# A minibinder against a DUF4180 domain-containing protein

Target, a DUF4180 domain-containing protein: MKIEKVEAAGGNIAIVSSNEILIEDVQSALDLMATVQYEADCDRIIINKSLISERFFDLKTRLAGEILQKFINYRKKLAIVGDFSVYSSQSLKDFIYESNKGNAIFFLPSEEQAIEKLSI

Starting binder, 75 residues: MRRRTRAERRARARAALREVAAENGIEIDDAAFRALDEAPDLDTVVLTLPDGDRLMYVDADGDDDGEPFAFLLPR

Predicted structure:
């Protein structure tokens, strides 16, 4: 796992990369938050969709809700970068839309947009 | 599993929203549930609280196989 720090308003943003899935359950999401906090002192994280288990995007597993609640509870922000138009579930589209209206968890098409959104 | 009625679905949504509110130390008065009672569908419901926090309820895509859930989106 590699962490790149990008300077932005309010401090650094962590862009996380890996050749392995980094988020596949609640524990792995907690481990990611802790590692980024300890190694980079960042509260704002950018991750590519490809590093997240597809079970996250199947709302019936409840994984998305449980993980995002942990980010909120620990006062962390997360931007997930990727192409979300590949999903047909209306509930997932609504979840993404409502999450993007907030200020904590974002689903965005590019790293550039993720950095910009998290810098506000 | 038989198909749930609108009233049963609304009751499940109310219970889930009360549970997540309680977990976060938030009290919801009954008037806040008016948006839930008037919602045209119960697949996704958002309650906006007076302080700007939102409670979101999701009942997976038109099928009773999945378990619904709720969570807090803080302002």
């Amino acid at each position: 796992m590699k962490i790149e720090k990008v300077e932005a308003a309010g401090g650094n943003i962590a862009i996380v990369s890996s050749n392995e899935i980094l988020i596949e359950d609640v524990q792995s999401a907690l481990d990611l938050m802790a590692t980024v906090q300890y190694e980079a002192d960042c509260d704002r994280i950018i991750i590519n969709k490809s590093l997240i288990s597809e079970r996250f995007f199947d709302l019936k597993t409840r994984l998305a809700g449980e993980i995002l609640q942990k980010f909120i509870n620990y006062r962390k922000k997360l931007a997930i970068v990727g192409d979300f138009s590949v999903y047909s579930s209306q509930s997932l589209k609504d979840f993404i839309y409502e999450s993007n209206k907030g200020n904590a968890i974002f689903f965005l098409p590019s790293e550039e947009q993720a950095i910009e959104k998290l810098s506000i | 599993m038989r198909r749930r009625t609108r009233a049963e679905r609304r009751a499940r949504a109310r219970a889930a929203l009360r549970e997540v509110a309680a977990e976060n130390g938030i009290e919801i008065d009954d008037a806040a549930f008016r948006a839930l009672d008037e919602a045209p569908d119960l697949d996704t419901v958002v309650l906006t609280l007076p302080d700007g926090d939102r409670l979101m309820y999701v009942d997976a895509d038109g099928d009773d196989d999945g378990e619904p859930f709720a969570f807090l989106l803080p302002r």

The site was mostly helical, with the target's hydrophobic L59, L68, I72 and F95 among polar residues such as R62, Q69, S91, D94 and E98. The binder faced it with three strands and nearby loops. All structures and binding effects were computed, not measured.

## The strands and loops facing the target helices

Variant 1, bearing D30L, M56T and F71V, was predicted to bind about as well as the starting design, which remained the running best. On strand 2, the short threonine lost methionine's contact with target E98 and only grazed F95. On strand 3, valine kept target F95 and added Q69, so loss and gain may have offset each other. Position 30, in helix 2, made no steady contact either way.

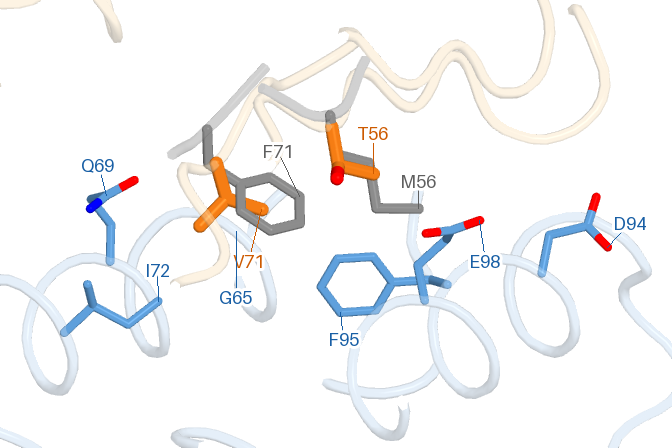
F71V and M56T near target Q69, F95 and E98, with old side chains gray, new ones orange and target residues blue. The close-ups each come from a single predicted structure, whose polar contacts are dashed; the description keeps to bonds found in a majority of the models.

With D59N, A60L and L73Y swapped in, variant 2 ended up a weaker binder in the prediction. Binder A60 had rested against target K60, while D59 in the same loop and L73 on strand 3 had made only glancing contacts. The variant could not be placed reliably, leaving the cause open.

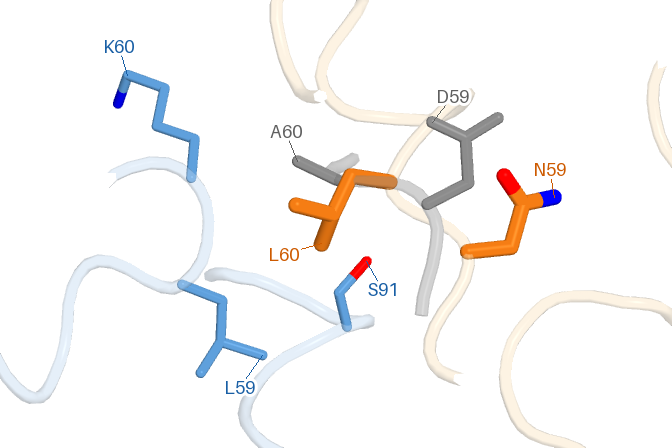
A60L and D59N near target L59, K60 and S91.

Introducing L72I in variant 3 left predicted affinity about the same. This strand 3 residue hydrogen-bonded to target Q69 through its backbone, which isoleucine did too. Leucine was retained.

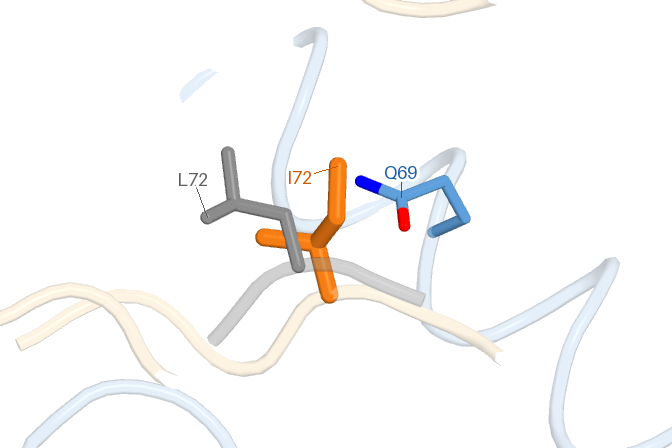
L72I beside target Q69.

Variant 4, with E67V, F71G and L72P, was predicted to perform far worse than the running best. No reliable binding mode emerged. Glycine removed the ring that had lain against target F95, and proline, lacking an amide hydrogen, may have disrupted strand 3 and its bond to target Q69. The loop residue touching target R62 also changed, so blame could not be assigned.

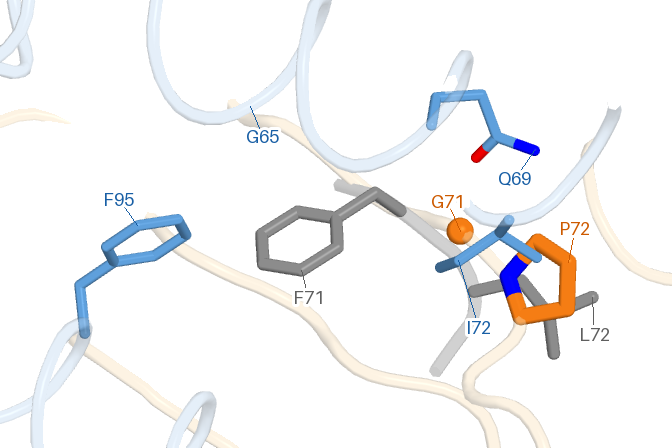
F71G and L72P near target Q69, I72 and F95.

Bearing V58K, A60W and F71K, variant 5 was expected to stick far worse than the running best. Its placement was uncertain. Lysines replaced hydrophobic strand residues near target L59 and F95, where burying charge would probably be costly, and tryptophan may have crowded the loop beside target K60.

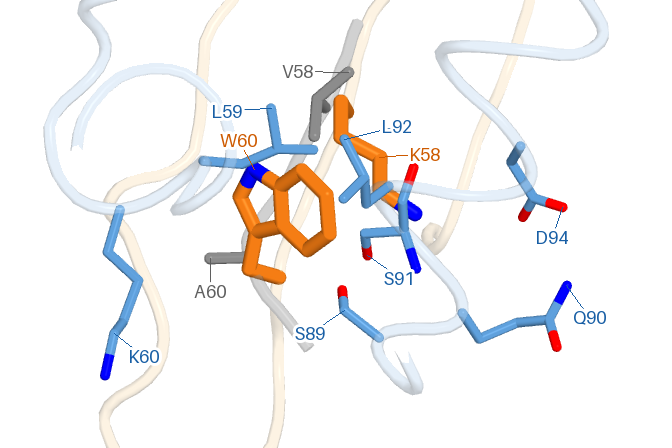
A60W and V58K near target L59, K60 and S91, with the variant laid onto the earlier design's pose.

Swapping in E67G left variant 6 with predicted binding much like the running best's. The loop lost most of this residue's contact with target R62, and binder D61 lost its hydrogen bond to target S89. Neither interaction appeared essential.

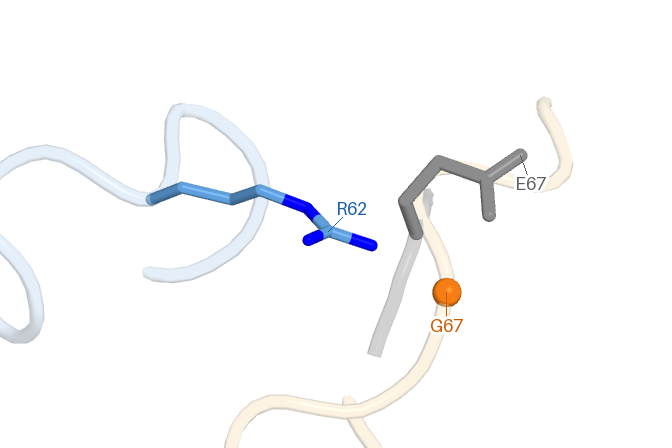
E67G beside target R62.

Introducing L47I, R54T and E67G in variant 7 lowered predicted affinity. On strand 2, R54 had formed a salt bridge with target E98 and a hydrogen bond to its backbone, a role that short, neutral threonine could hardly fill. Because E67G alone was tolerated and binder L47 had no steady contact, R54T was the likeliest cause, though no dependable pose confirmed it. The starting design remained the running best.

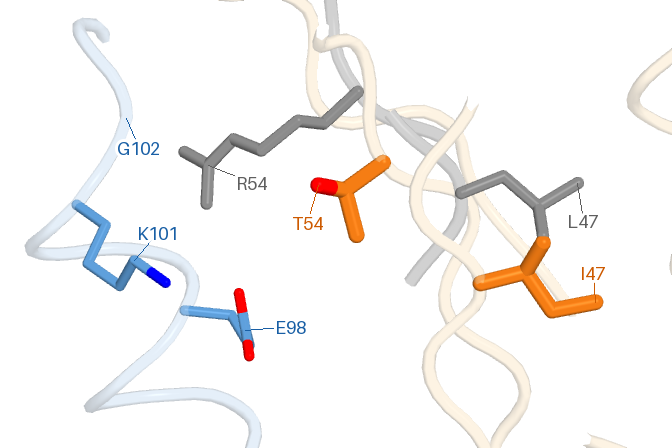
R54T and L47I with target E98, K101 and G102.

## The surface around target F95

Variant 8, with V20A, N24H and T44V, performed better in the prediction and became the running best. On strand 1, replacing threonine's hydroxyl with a methyl removed a hydrogen bond to target D94, but valine lay against both D94 and S91 of the target. Binder V58 now met target L59 and F95, and binder F69 also reached F95, suggesting a snugger hydrophobic center. In helix 1, A20 lost a faint contact with target Q69 and H24 stayed peripheral. No single mutation could be credited.

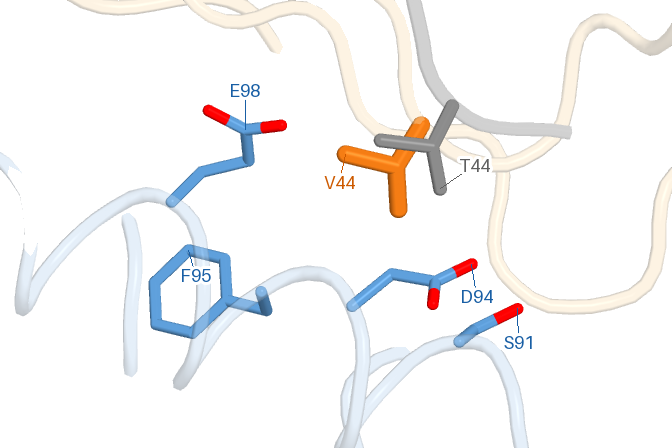
T44V near target S91, D94 and F95.

The binder bearing F71L, variant 9, was predicted to stick better than the running best and replaced it. Phenylalanine had touched target Q69, I72 and F95; leucine kept these and also reached L68. Its branched side chain probably fitted between the helices better than a flat ring. Elsewhere, binder P74 gained target A104, while A60 eased away from target K60.

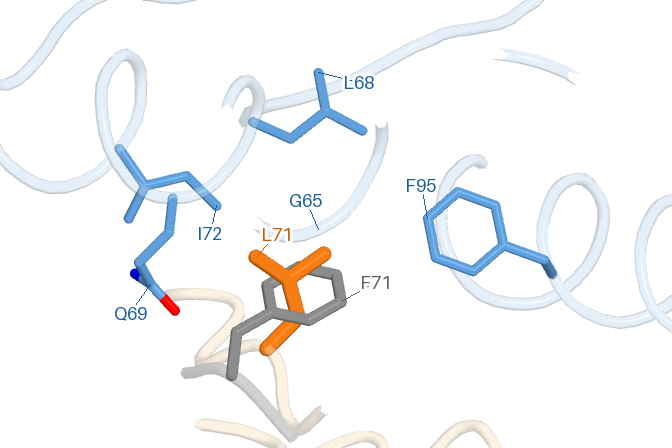
F71L among target L68, Q69, I72 and F95.

With M56L, E67V and L71G swapped in, variant 10 ended up a far weaker predicted binder. Glycine gave up leucine's contacts with target L68, I72 and F95, and binder F69 shifted off target R62 and F95. L56 kept target F95 but lost E98, while V67 still met target R62. Emptying position 71 was probably the main cost, consistent with variant 4.

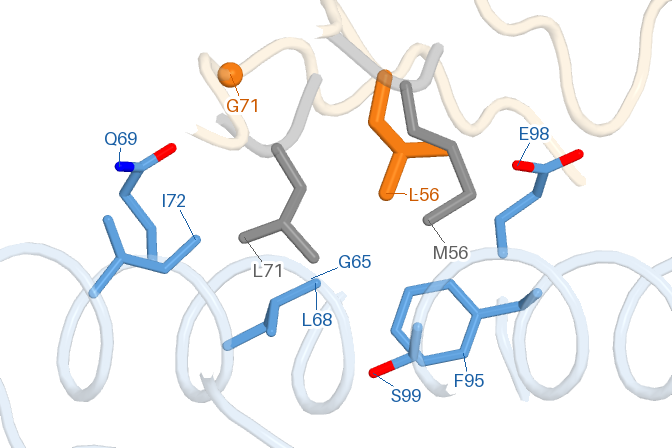
L71G and M56L near target L68, I72, F95 and E98.

## The edges at target R62 and E98

Introducing A60M, F69M and R75S in variant 11 lowered computed affinity. On strand 3, M69 still touched target R62 and G65 but missed F95. S75 preserved the backbone hydrogen bond to target N103, and M60 made fuller contact with target L59, K60 and S91. Loss of the ring was therefore a plausible cause, although it was not isolated.

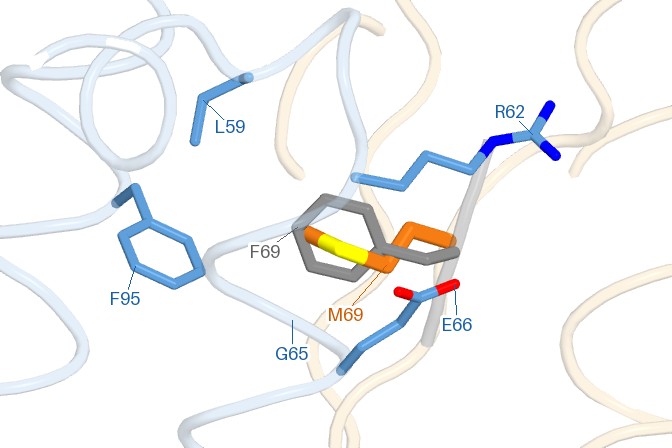
F69M near target R62, G65 and F95.

Variant 12, with H24M, D64E and F69H, was modelled as performing worse than the running best. H69, smaller and more polar than phenylalanine, likewise kept target R62 and G65 but lost F95, again suggesting a need for a large hydrophobic ring. Other losses may have contributed: loop residue 64 left target K60, and residue 24 no longer brushed target N73.

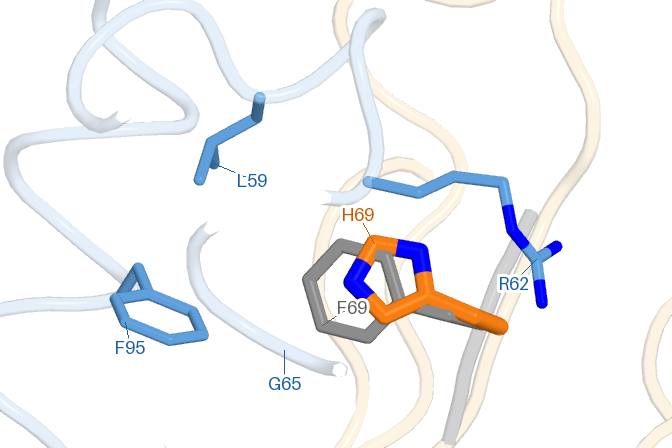
F69H near target R62, G65 and F95.

Bearing V46F, G66E and P68S, variant 13 was predicted to stick less well than the running best. On strand 1, F46 touched target E98 as valine had, but binder R54 lost both its salt bridge and its hydrogen bond to that residue. The bulky ring may have displaced the arginine. In the binder's loop, S68 kept a backbone hydrogen bond to target R62 and E66 added another, apparently without compensating.

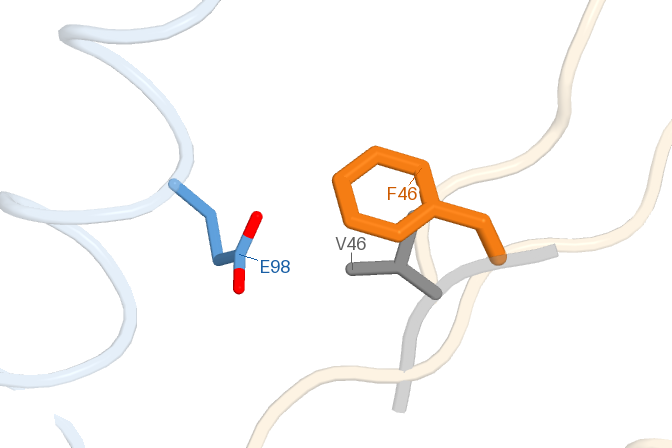
V46F beside target E98.

## Strands 1 and 2 over target L59, D94 and F95

Swapping in V44L, V58M and R75T made variant 14 a far weaker binder in the prediction. L44 traded target S91 for F95, M58 still touched target L59 and F95, and T75 kept the backbone bond to target N103. These contacts did not explain so large a drop, though the longer side chains may have crowded the interface.

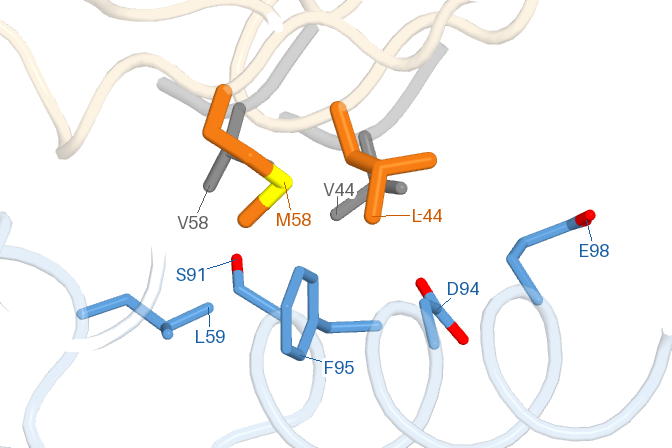
V44L and V58M near target L59, S91, D94 and F95.

Introducing H24N, V44T and M56I in variant 15 kept predicted affinity about level, and none was carried forward. I56 covered target F95 and E98 as methionine had, while T44 lost target S91 and N24 remained peripheral. Binder L72 lost its backbone bond to target Q69, but E67 gained one to target K60. Two of variant 8's mutations had been reversed without clear cost, a caution against crediting that gain to T44V alone.

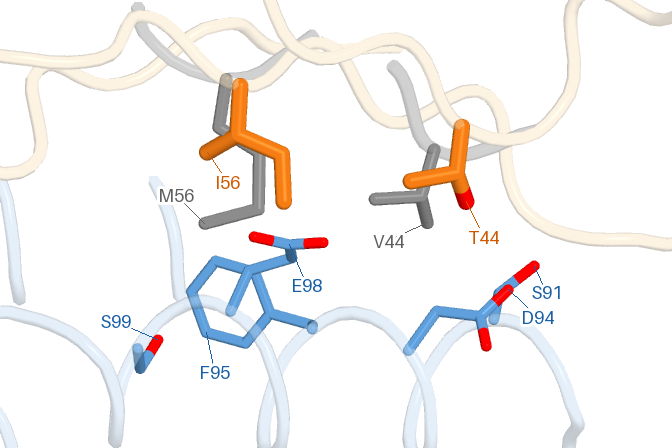
M56I and V44T near target S91, D94, F95 and E98.

Variant 16, with V58M alone, was predicted to perform far worse than the running best. Methionine kept target F95 but lost L59. Binder F69 also came away from target F95, and P68 lost its backbone bond to target R62. Compact, strand-favoring valine probably let the sheet sit close where a longer chain could not. This mutation could also account for much of variant 14's drop.

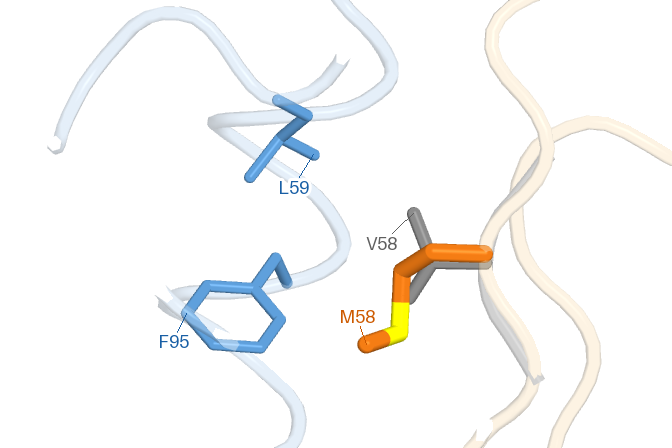
V58M beside target L59 and F95.

## The loop near target S89 and S91

The binder bearing D59E, variant 17, was expected to stick about as well as the running best, which remained variant 9. Aspartate had made no steady contact, and the longer glutamate only brushed target S91. Binder A60 regained target K60, and D61 hydrogen-bonded to target S89 and S91, but these additions brought no clear benefit.

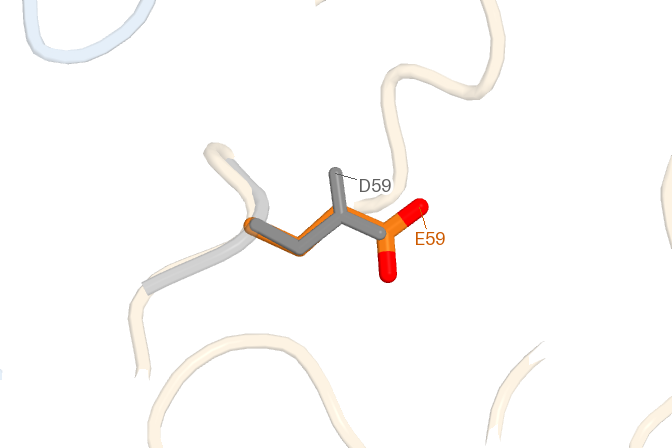
D59E, with no target residue close enough to be drawn.

With I26V, P40S and D59E swapped in, variant 18 ended up a stronger predicted binder and became the running best. Loop positions 26 and 40 made no steady target contact before or after, and the gained contacts matched those from D59E alone. Contacts thus did not explain the improvement; an effect on the binder's own shape or flexibility was possible.

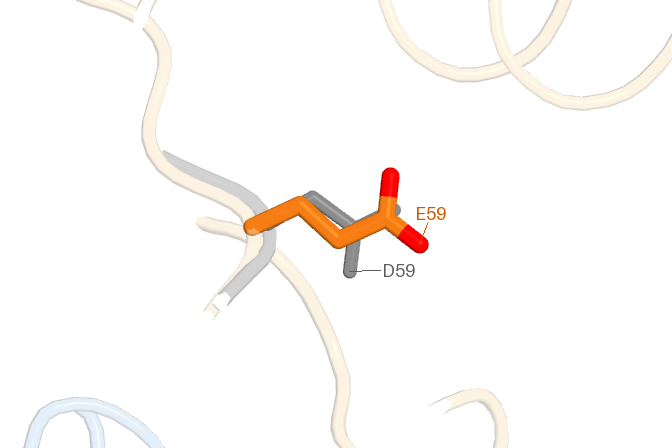
D59E in variant 18, with no target residue near enough to show.

## The whole interface

Variant 18 was the overall best, carrying V20A, N24H, I26V, P40S, T44V, D59E and F71L. It was predicted to bind far better than the start, with a confidently modelled interface.

Final binder: MRRRTRAERRARARAALREAAAEHGVEIDDAAFRALDEASDLDVVVLTLPDGDRLMYVEADGDDDGEPFALLLPR

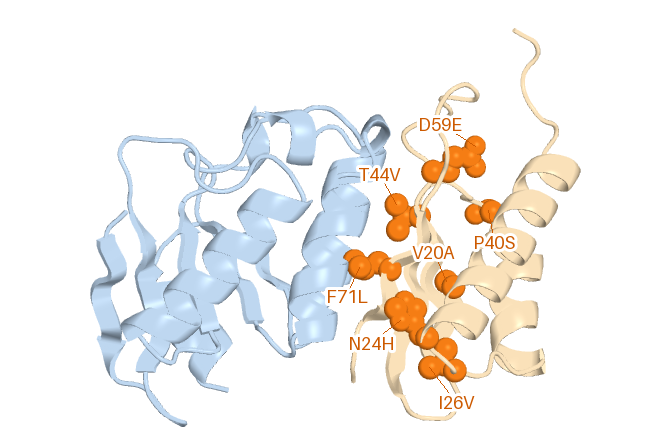
The final complex, with the target pale blue, the binder pale orange and side chains that differ from the start as orange spheres.

The predictions favored a closely fitted hydrophobic group around target F95: compact valine at binder position 58 against target L59, leucine at 71 reaching target L68, and probably phenylalanine at 69. Position 56 was more forgiving, accepting isoleucine or threonine alongside other mutations, and position 44 accepted valine or threonine.

Around that center, they favored arginine at binder position 54 paired with target E98, with a small neighbor at 46. Binder L72 and R75 bonded to target Q69 and N103 through their backbones, while the E67 side chain was dispensable. The clearest thing to avoid was methionine at 58. Evidence from combined mutations also argued against lysine at 58 or 71, glycine at 71, proline at 72, methionine or histidine at 69, and a bulky ring at 46.